Mutating a nanobody against a contact-dependent growth inhibition system immunity protein

Target, the immunity protein from Streptomycetaceae (possibly one domain of it): MASPDGRPTRLVATAHALRRRPIGELTVEDMRLLIGQDVGLPQLLPLALNVLRDNPMAEGDMYEGDLLAAVLTRSPAVWATPSGLGPELRAIVSELTDLPPGLQQKVERFLTS

Starting binder, a 125-residue nanobody: QVQLQESGGGLVQAGGSLRLSCAASGRTSIIIAVGWFRQAPGKEREFVAAILRKLGSTKYVDSVKGRFTISRDNSKNTVYLEMNSLKPEDTAVYYCGALTPYGTSLYEPSDYGYWGQGTQVTVSS

The two are predicted to dock like this:
């Protein structure tokens, strides 16, 4: 899939990078992009949660906390899977304070739904 | 691992006020939220209010909005329920519960991992 000017879309470019790189070389932006598109969630969510455990406000190319925002906005079915990821994400975000209003709203929705 | 102790219940006239406290001890770092529930004789335990431990965001059952206020003092690991404009239908045993990462719903008593022993609130007309 390519944009009108022949440049690969961000999703296509990131998918190509994943094929050519060890999984330990994925960037925050790689994960943010793919997770936001529901691509590779079983492999990417554990990696993203490792990043978020160390830096909940990790920033890809969009804004501070954009990885967390992408993770928090997955459908409830993603977190119902018996993978332990739901409890881990809840533990991570339950410690957060002083969040930007948009991100705080996403955390609140995740914790209170 | 987490112990909860309620206090502040009692007998009060309709229209009066009470302030309940829920003191937490033990491994309080695992608490995501504290919820207040109440149980009248012959009825199921029902959700009243909850507060997120760190963010302080609150939720209330509709019947208490504008009358009850939940708050926290994290330095004392204590959550408060300030109850104003009390009505006879508020009569119940009030319980505080602690929600941990393994619970998903603020509103479901079965999702709470730890409970206090309860404190009686009686509102007379």

The site is mostly helical. The binder's CDR2 loop meets target Ser94, Glu95, Thr97 and the helix from Gln104 to Thr112, while CDR3 reaches target Pro87, Arg90, Ala91 and Thr112. From CDR1, Ile32 rests against target Arg90, Ser94 and Leu111. Numbering is sequential along each chain and follows no antibody scheme.

All structures, and all judgments of whether binding rises, falls or holds, are computed rather than measured. Each trial mutates the best design so far, called the template, and is compared with it.

Problem 1. A colleague thinks the L52Y variant binds more poorly than the template. Do the predictions agree?

Solution. Yes, predicted binding is far poorer. Binder Leu52 in CDR2 lies against target Leu111 and Thr112, whereas the tyrosine variant cannot be placed reliably. The ring may be too bulky for this nonpolar contact.

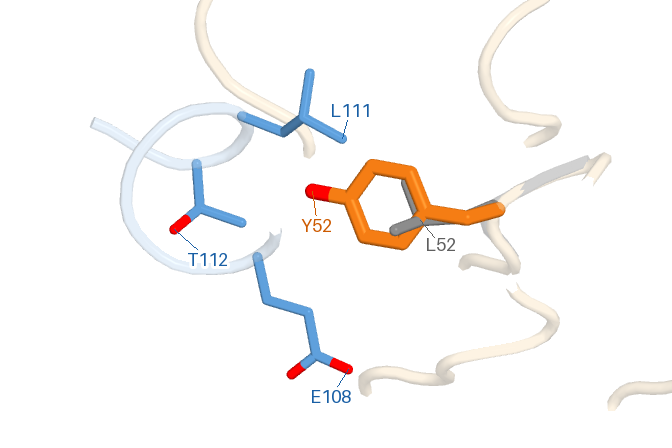
L52Y beside target Glu108, Leu111 and Thr112, with the old side chain gray, the new one orange and target residues blue. These views use one predicted model apiece and draw its polar contacts as dashes; only those that persist from model to model count as bonds in the text.

Problem 2. Is the variant with L55R and T104G better, worse or the same as the template?

Solution. Much worse, by prediction. Binder Leu55 in CDR2 touches target Gln104 and Val107, and binder Thr104 in CDR3 touches target Arg90. The variant has no dependable modelled complex. Added charge at 55 or a lost side chain at 104 could be responsible, but this trial cannot separate them.

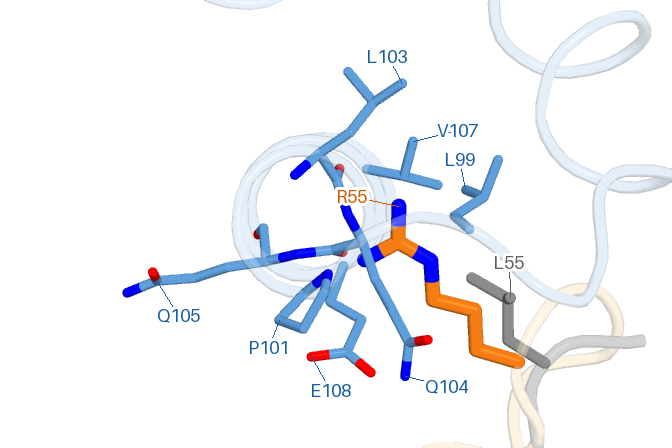
L55R, overlaid on the template's pose, near target Gln104, Val107 and Glu108.

Problem 3. Does R53S make the nanobody bind better?

Solution. No, predicted binding drops sharply. Binder Arg53 in CDR2 forms a salt bridge with target Glu95. Short, neutral serine cannot do so, which may be why the variant's placement becomes uncertain.

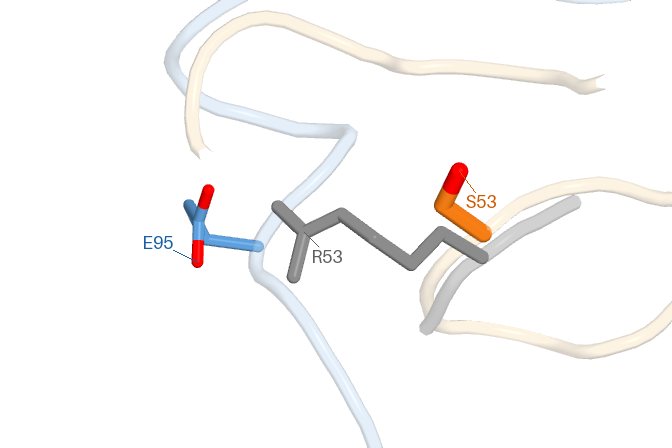
R53S with target Glu95.

Problem 4. Should L55E be a priority when choosing binders to make?

Solution. No, computed binding falls steeply, and no convincing complex emerges. Glutamate probably suits target Val107 less well than the binder's leucine does, and target Glu108 might repel it.

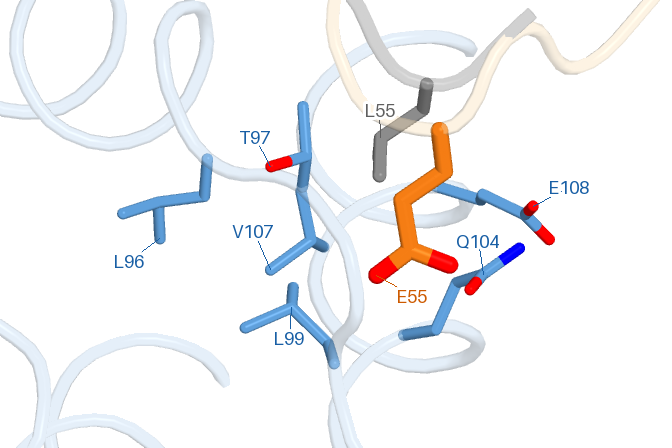
L55E, overlaid on the template's pose, near target Gln104, Val107 and Glu108.

Problem 5. Is L106H expected to enhance or reduce affinity?

Solution. It is expected to reduce it greatly. Binder Leu106 in CDR3 leans on target Thr112, while histidine leaves the binding geometry unresolved. A polar ring may be a poor substitute for an aliphatic chain here.

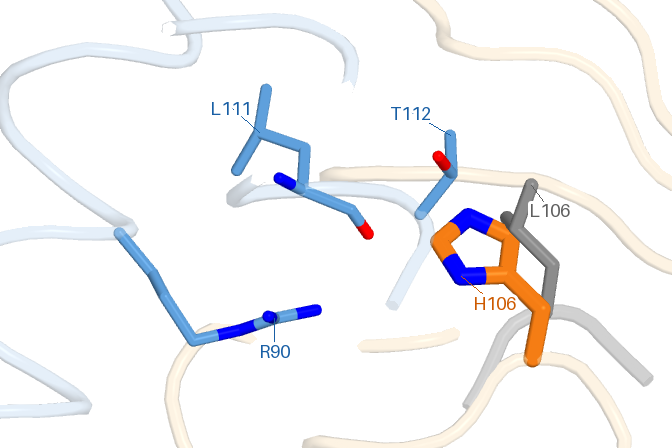
L106H with target Arg90, Leu111 and Thr112.

Problem 6. Is a colleague justified in thinking that R53N weakens binding?

Solution. Yes, modelled binding is far weaker, with no trustworthy fit to the target. Asparagine can form hydrogen bonds but, like serine, lacks charge. Both results suggest that the salt bridge to target Glu95 matters.

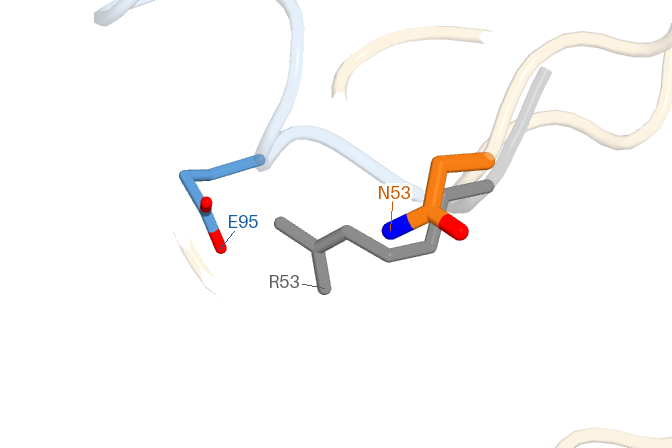
R53N with target Glu95.

Problem 7. Does K54Y leave binding better, worse or the same?

Solution. Far worse, as computed. Binder Lys54 in CDR2 runs along target Ser94, Glu95 and Thr97. Tyrosine's contacts cannot be assigned with confidence, but its rigid ring may not follow that surface as a slender chain can.

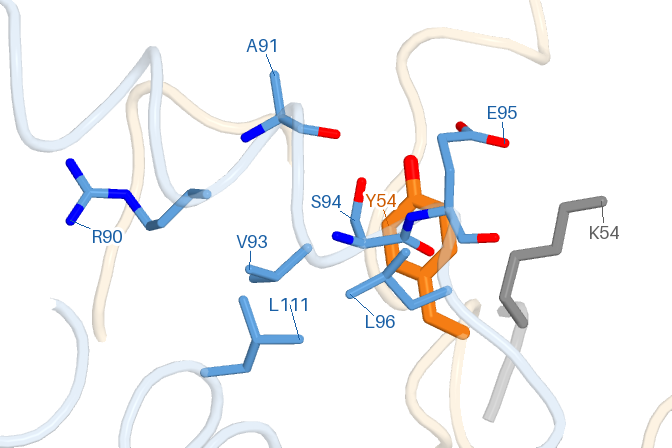
K54Y, overlaid on the template's pose, near target Arg90, Ser94 and Glu95.

Problem 8. Does T104R improve binding?

Solution. Yes, predicted binding goes up, and T104R joins the template. Binder Thr104 sits against target Arg90, whereas the longer arginine reaches target Ala80. That new contact may outweigh the cost of bringing a positive charge close to Arg90.

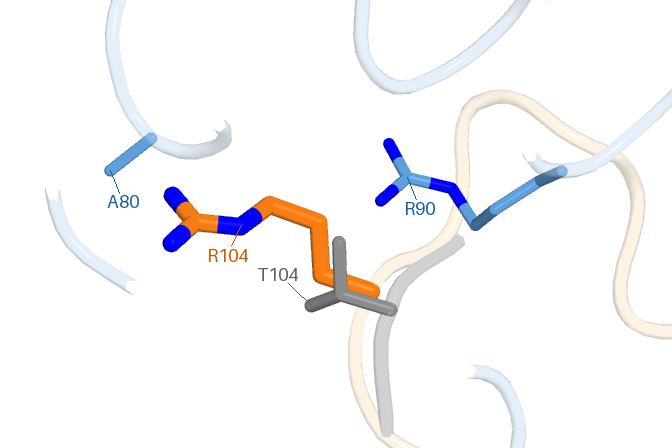
T104R with target Ala80 and Arg90.

Problem 9. Does L106Y deserve priority among binders to make?

Solution. No, predicted binding falls. Binder residue 106 touches target Thr112 as either leucine or tyrosine, so the contacts do not explain the loss. Taken with histidine, the result hints that rings fit poorly here.

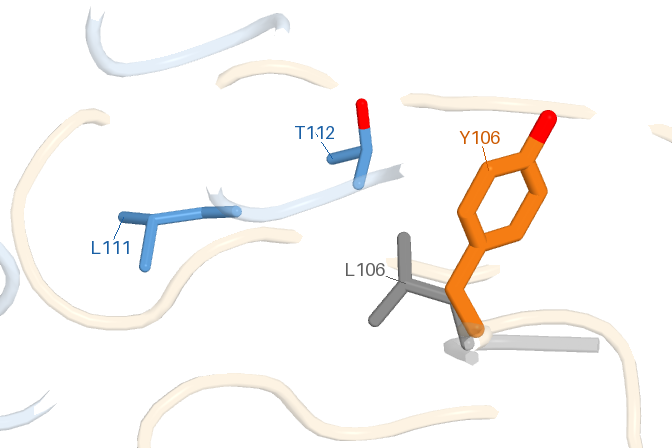
L106Y with target Leu111 and Thr112.

Problem 10. Is L106M expected to be affinity-enhancing or affinity-reducing?

Solution. It is expected to be neither, and the template keeps Leu106. Methionine preserves the contact with target Thr112, plausibly because it resembles leucine in size and nonpolar character.

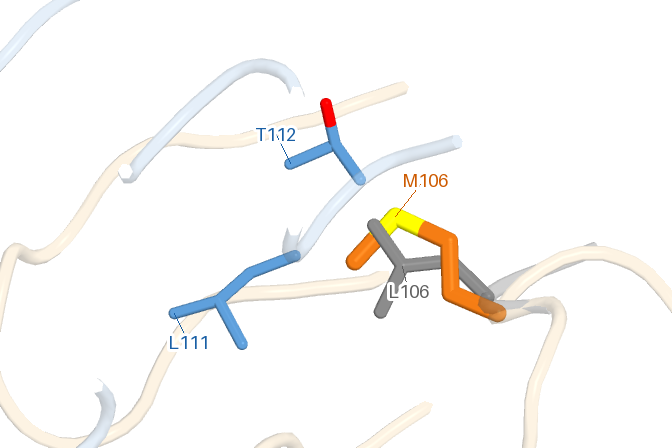
L106M with target Leu111 and Thr112.

Problem 11. A colleague suspects that the L52M variant binds less well than the template. Is that so?

Solution. Yes, by a wide margin in the prediction. Binder Leu52 meets target Leu111 and Thr112, but methionine yields no reliable arrangement. Since tyrosine also fares badly, this position may need leucine's compact, branched shape as well as its hydrophobicity.

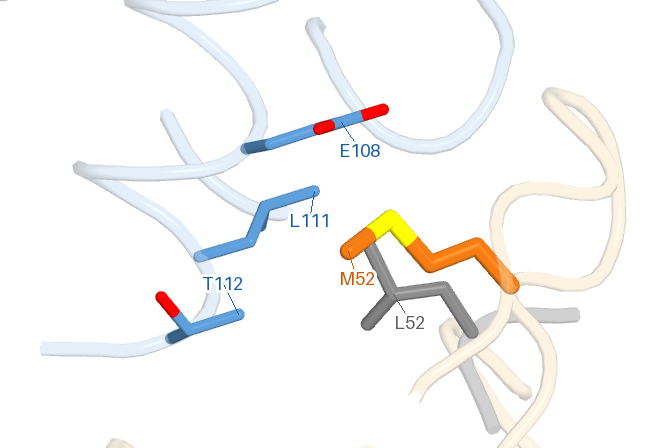
L52M with target Glu108, Leu111 and Thr112.

Problem 12. Is the G103W variant better than the template, worse or the same?

Solution. It is predicted to be much worse. In the template, Gly103 of CDR3 hydrogen-bonds through its backbone to target Arg90. With tryptophan, the binder's position is in doubt. The large ring may crowd the interface or disfavor a backbone shape that glycine allows.

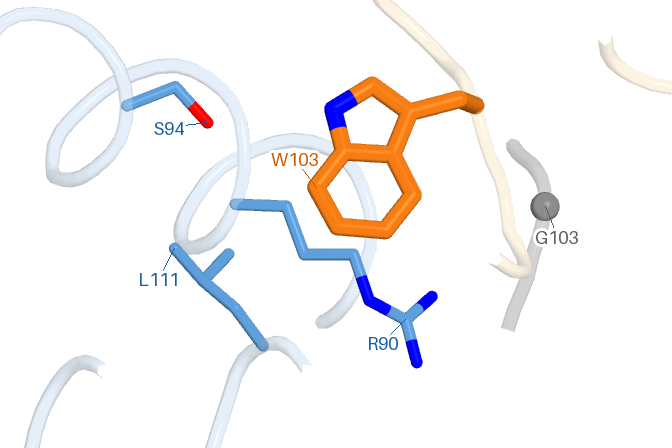
G103W with target Arg90, Ser94 and Leu111.

Problem 13. Does K54M help the nanobody bind?

Solution. Yes, computed binding rises, and K54M is carried forward with T104R. In the template, Lys54 lies along target Ser94, Glu95 and Thr97 and by now also forms a salt bridge with Glu95. Methionine keeps the packing without the bridge. A flexible, unbranched chain therefore seems more important than charge, perhaps because binder Arg53 already pairs with Glu95.

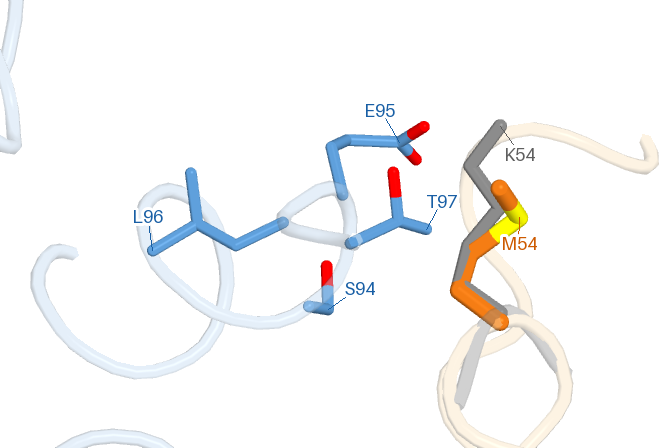
K54M with target Ser94, Glu95 and Thr97.

Problem 14. Should M54I be prioritized?

Solution. There is no particular reason to, as predicted binding is about unchanged, and Met54 stays. Isoleucine retains target Glu95 but loses Ser94 and Thr97, and binder Ile32 loses its contact with target Leu111. These losses do not explain the even result.

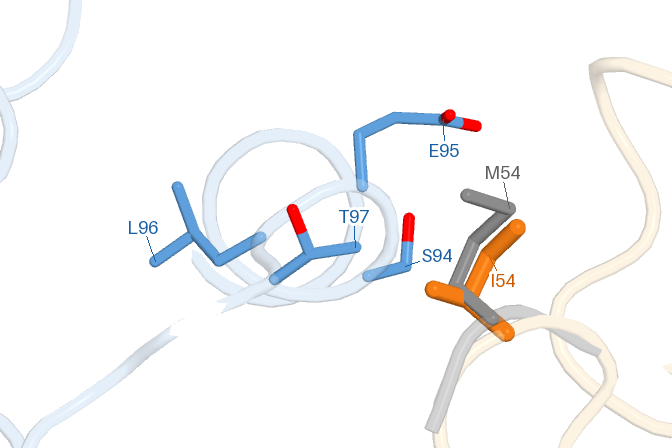
M54I with target Ser94, Glu95 and Thr97.

Problem 15. Are S57T and Y102D together expected to enhance or reduce affinity?

Solution. They are expected to enhance it, and both enter the template. In CDR2, Thr57 keeps serine's hydrogen bond and packing with target Glu108 while adding a methyl group. In CDR3, Tyr102 rests on target Pro87, whereas Asp102 only grazes Pro87 and Arg90, though its negative charge might ease the repulsion between target Arg90 and binder Arg104. Binder Tyr107 also gains a hydrogen bond to the backbone of target Thr112. Neither mutation can be credited alone.

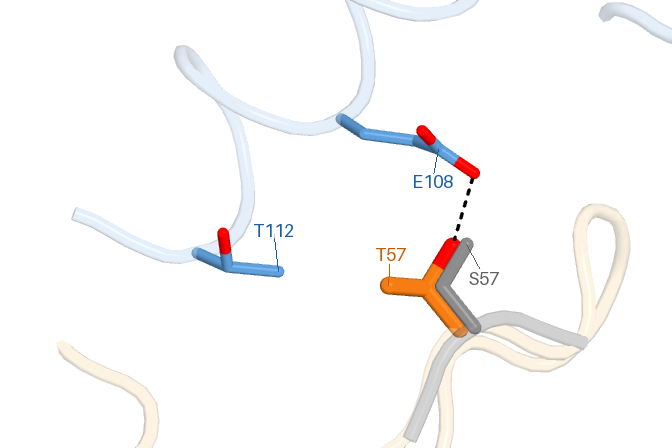
S57T with target Glu108 and Thr112.

Problem 16. Is it true, as a colleague thinks, that S29T makes binding poorer?

Solution. No, predicted binding is comparable, and the template keeps Ser29. This CDR1 position only brushes target Glu95 with either residue, so an extra methyl group probably has little to act on.

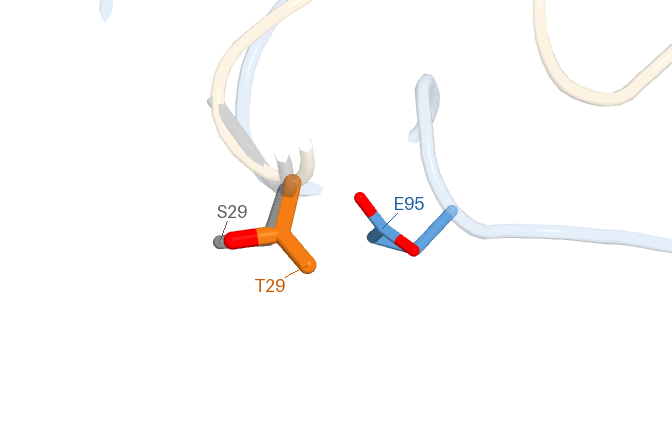
S29T with target Glu95.

The best design carries K54M, S57T, Y102D and T104R and is predicted to bind far better than the start, with a confidently modelled interface.

Final sequence: QVQLQESGGGLVQAGGSLRLSCAASGRTSIIIAVGWFRQAPGKEREFVAAILRMLGTTKYVDSVKGRFTISRDNSKNTVYLEMNSLKPEDTAVYYCGALTPDGRSLYEPSDYGYWGQGTQVTVSS

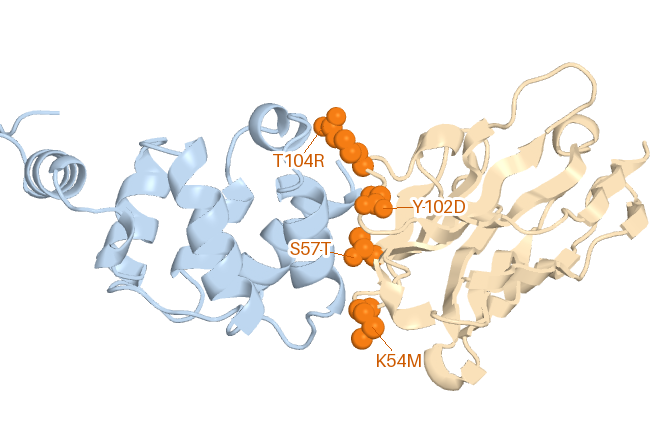
The final complex, with the target pale blue, the binder pale orange and the side chains changed by K54M, S57T, Y102D and T104R as orange spheres.

Against this target, the predictions favor a CDR2 with Leu52 on target Leu111 and Thr112, Leu55 on target Gln104 and Val107, and positively charged Arg53 paired with target Glu95. Binder position 54 does best with nonpolar methionine or isoleucine. In CDR3, they favor Gly103 beside target Arg90, a long arginine at 104 reaching target Ala80, and leucine or methionine at 106 against target Thr112. Binder Thr57, hydrogen-bonded to target Glu108, and binder Asp102 are supported only as a pair. Binder Ile32, Lys59, Pro101 and Tyr107 also form part of the interface but are untested.

The predictions argue against rings at binder positions 52, 54, 103 and 106, methionine at 52, short neutral residues at 53, and glutamate, or possibly any charge, at 55.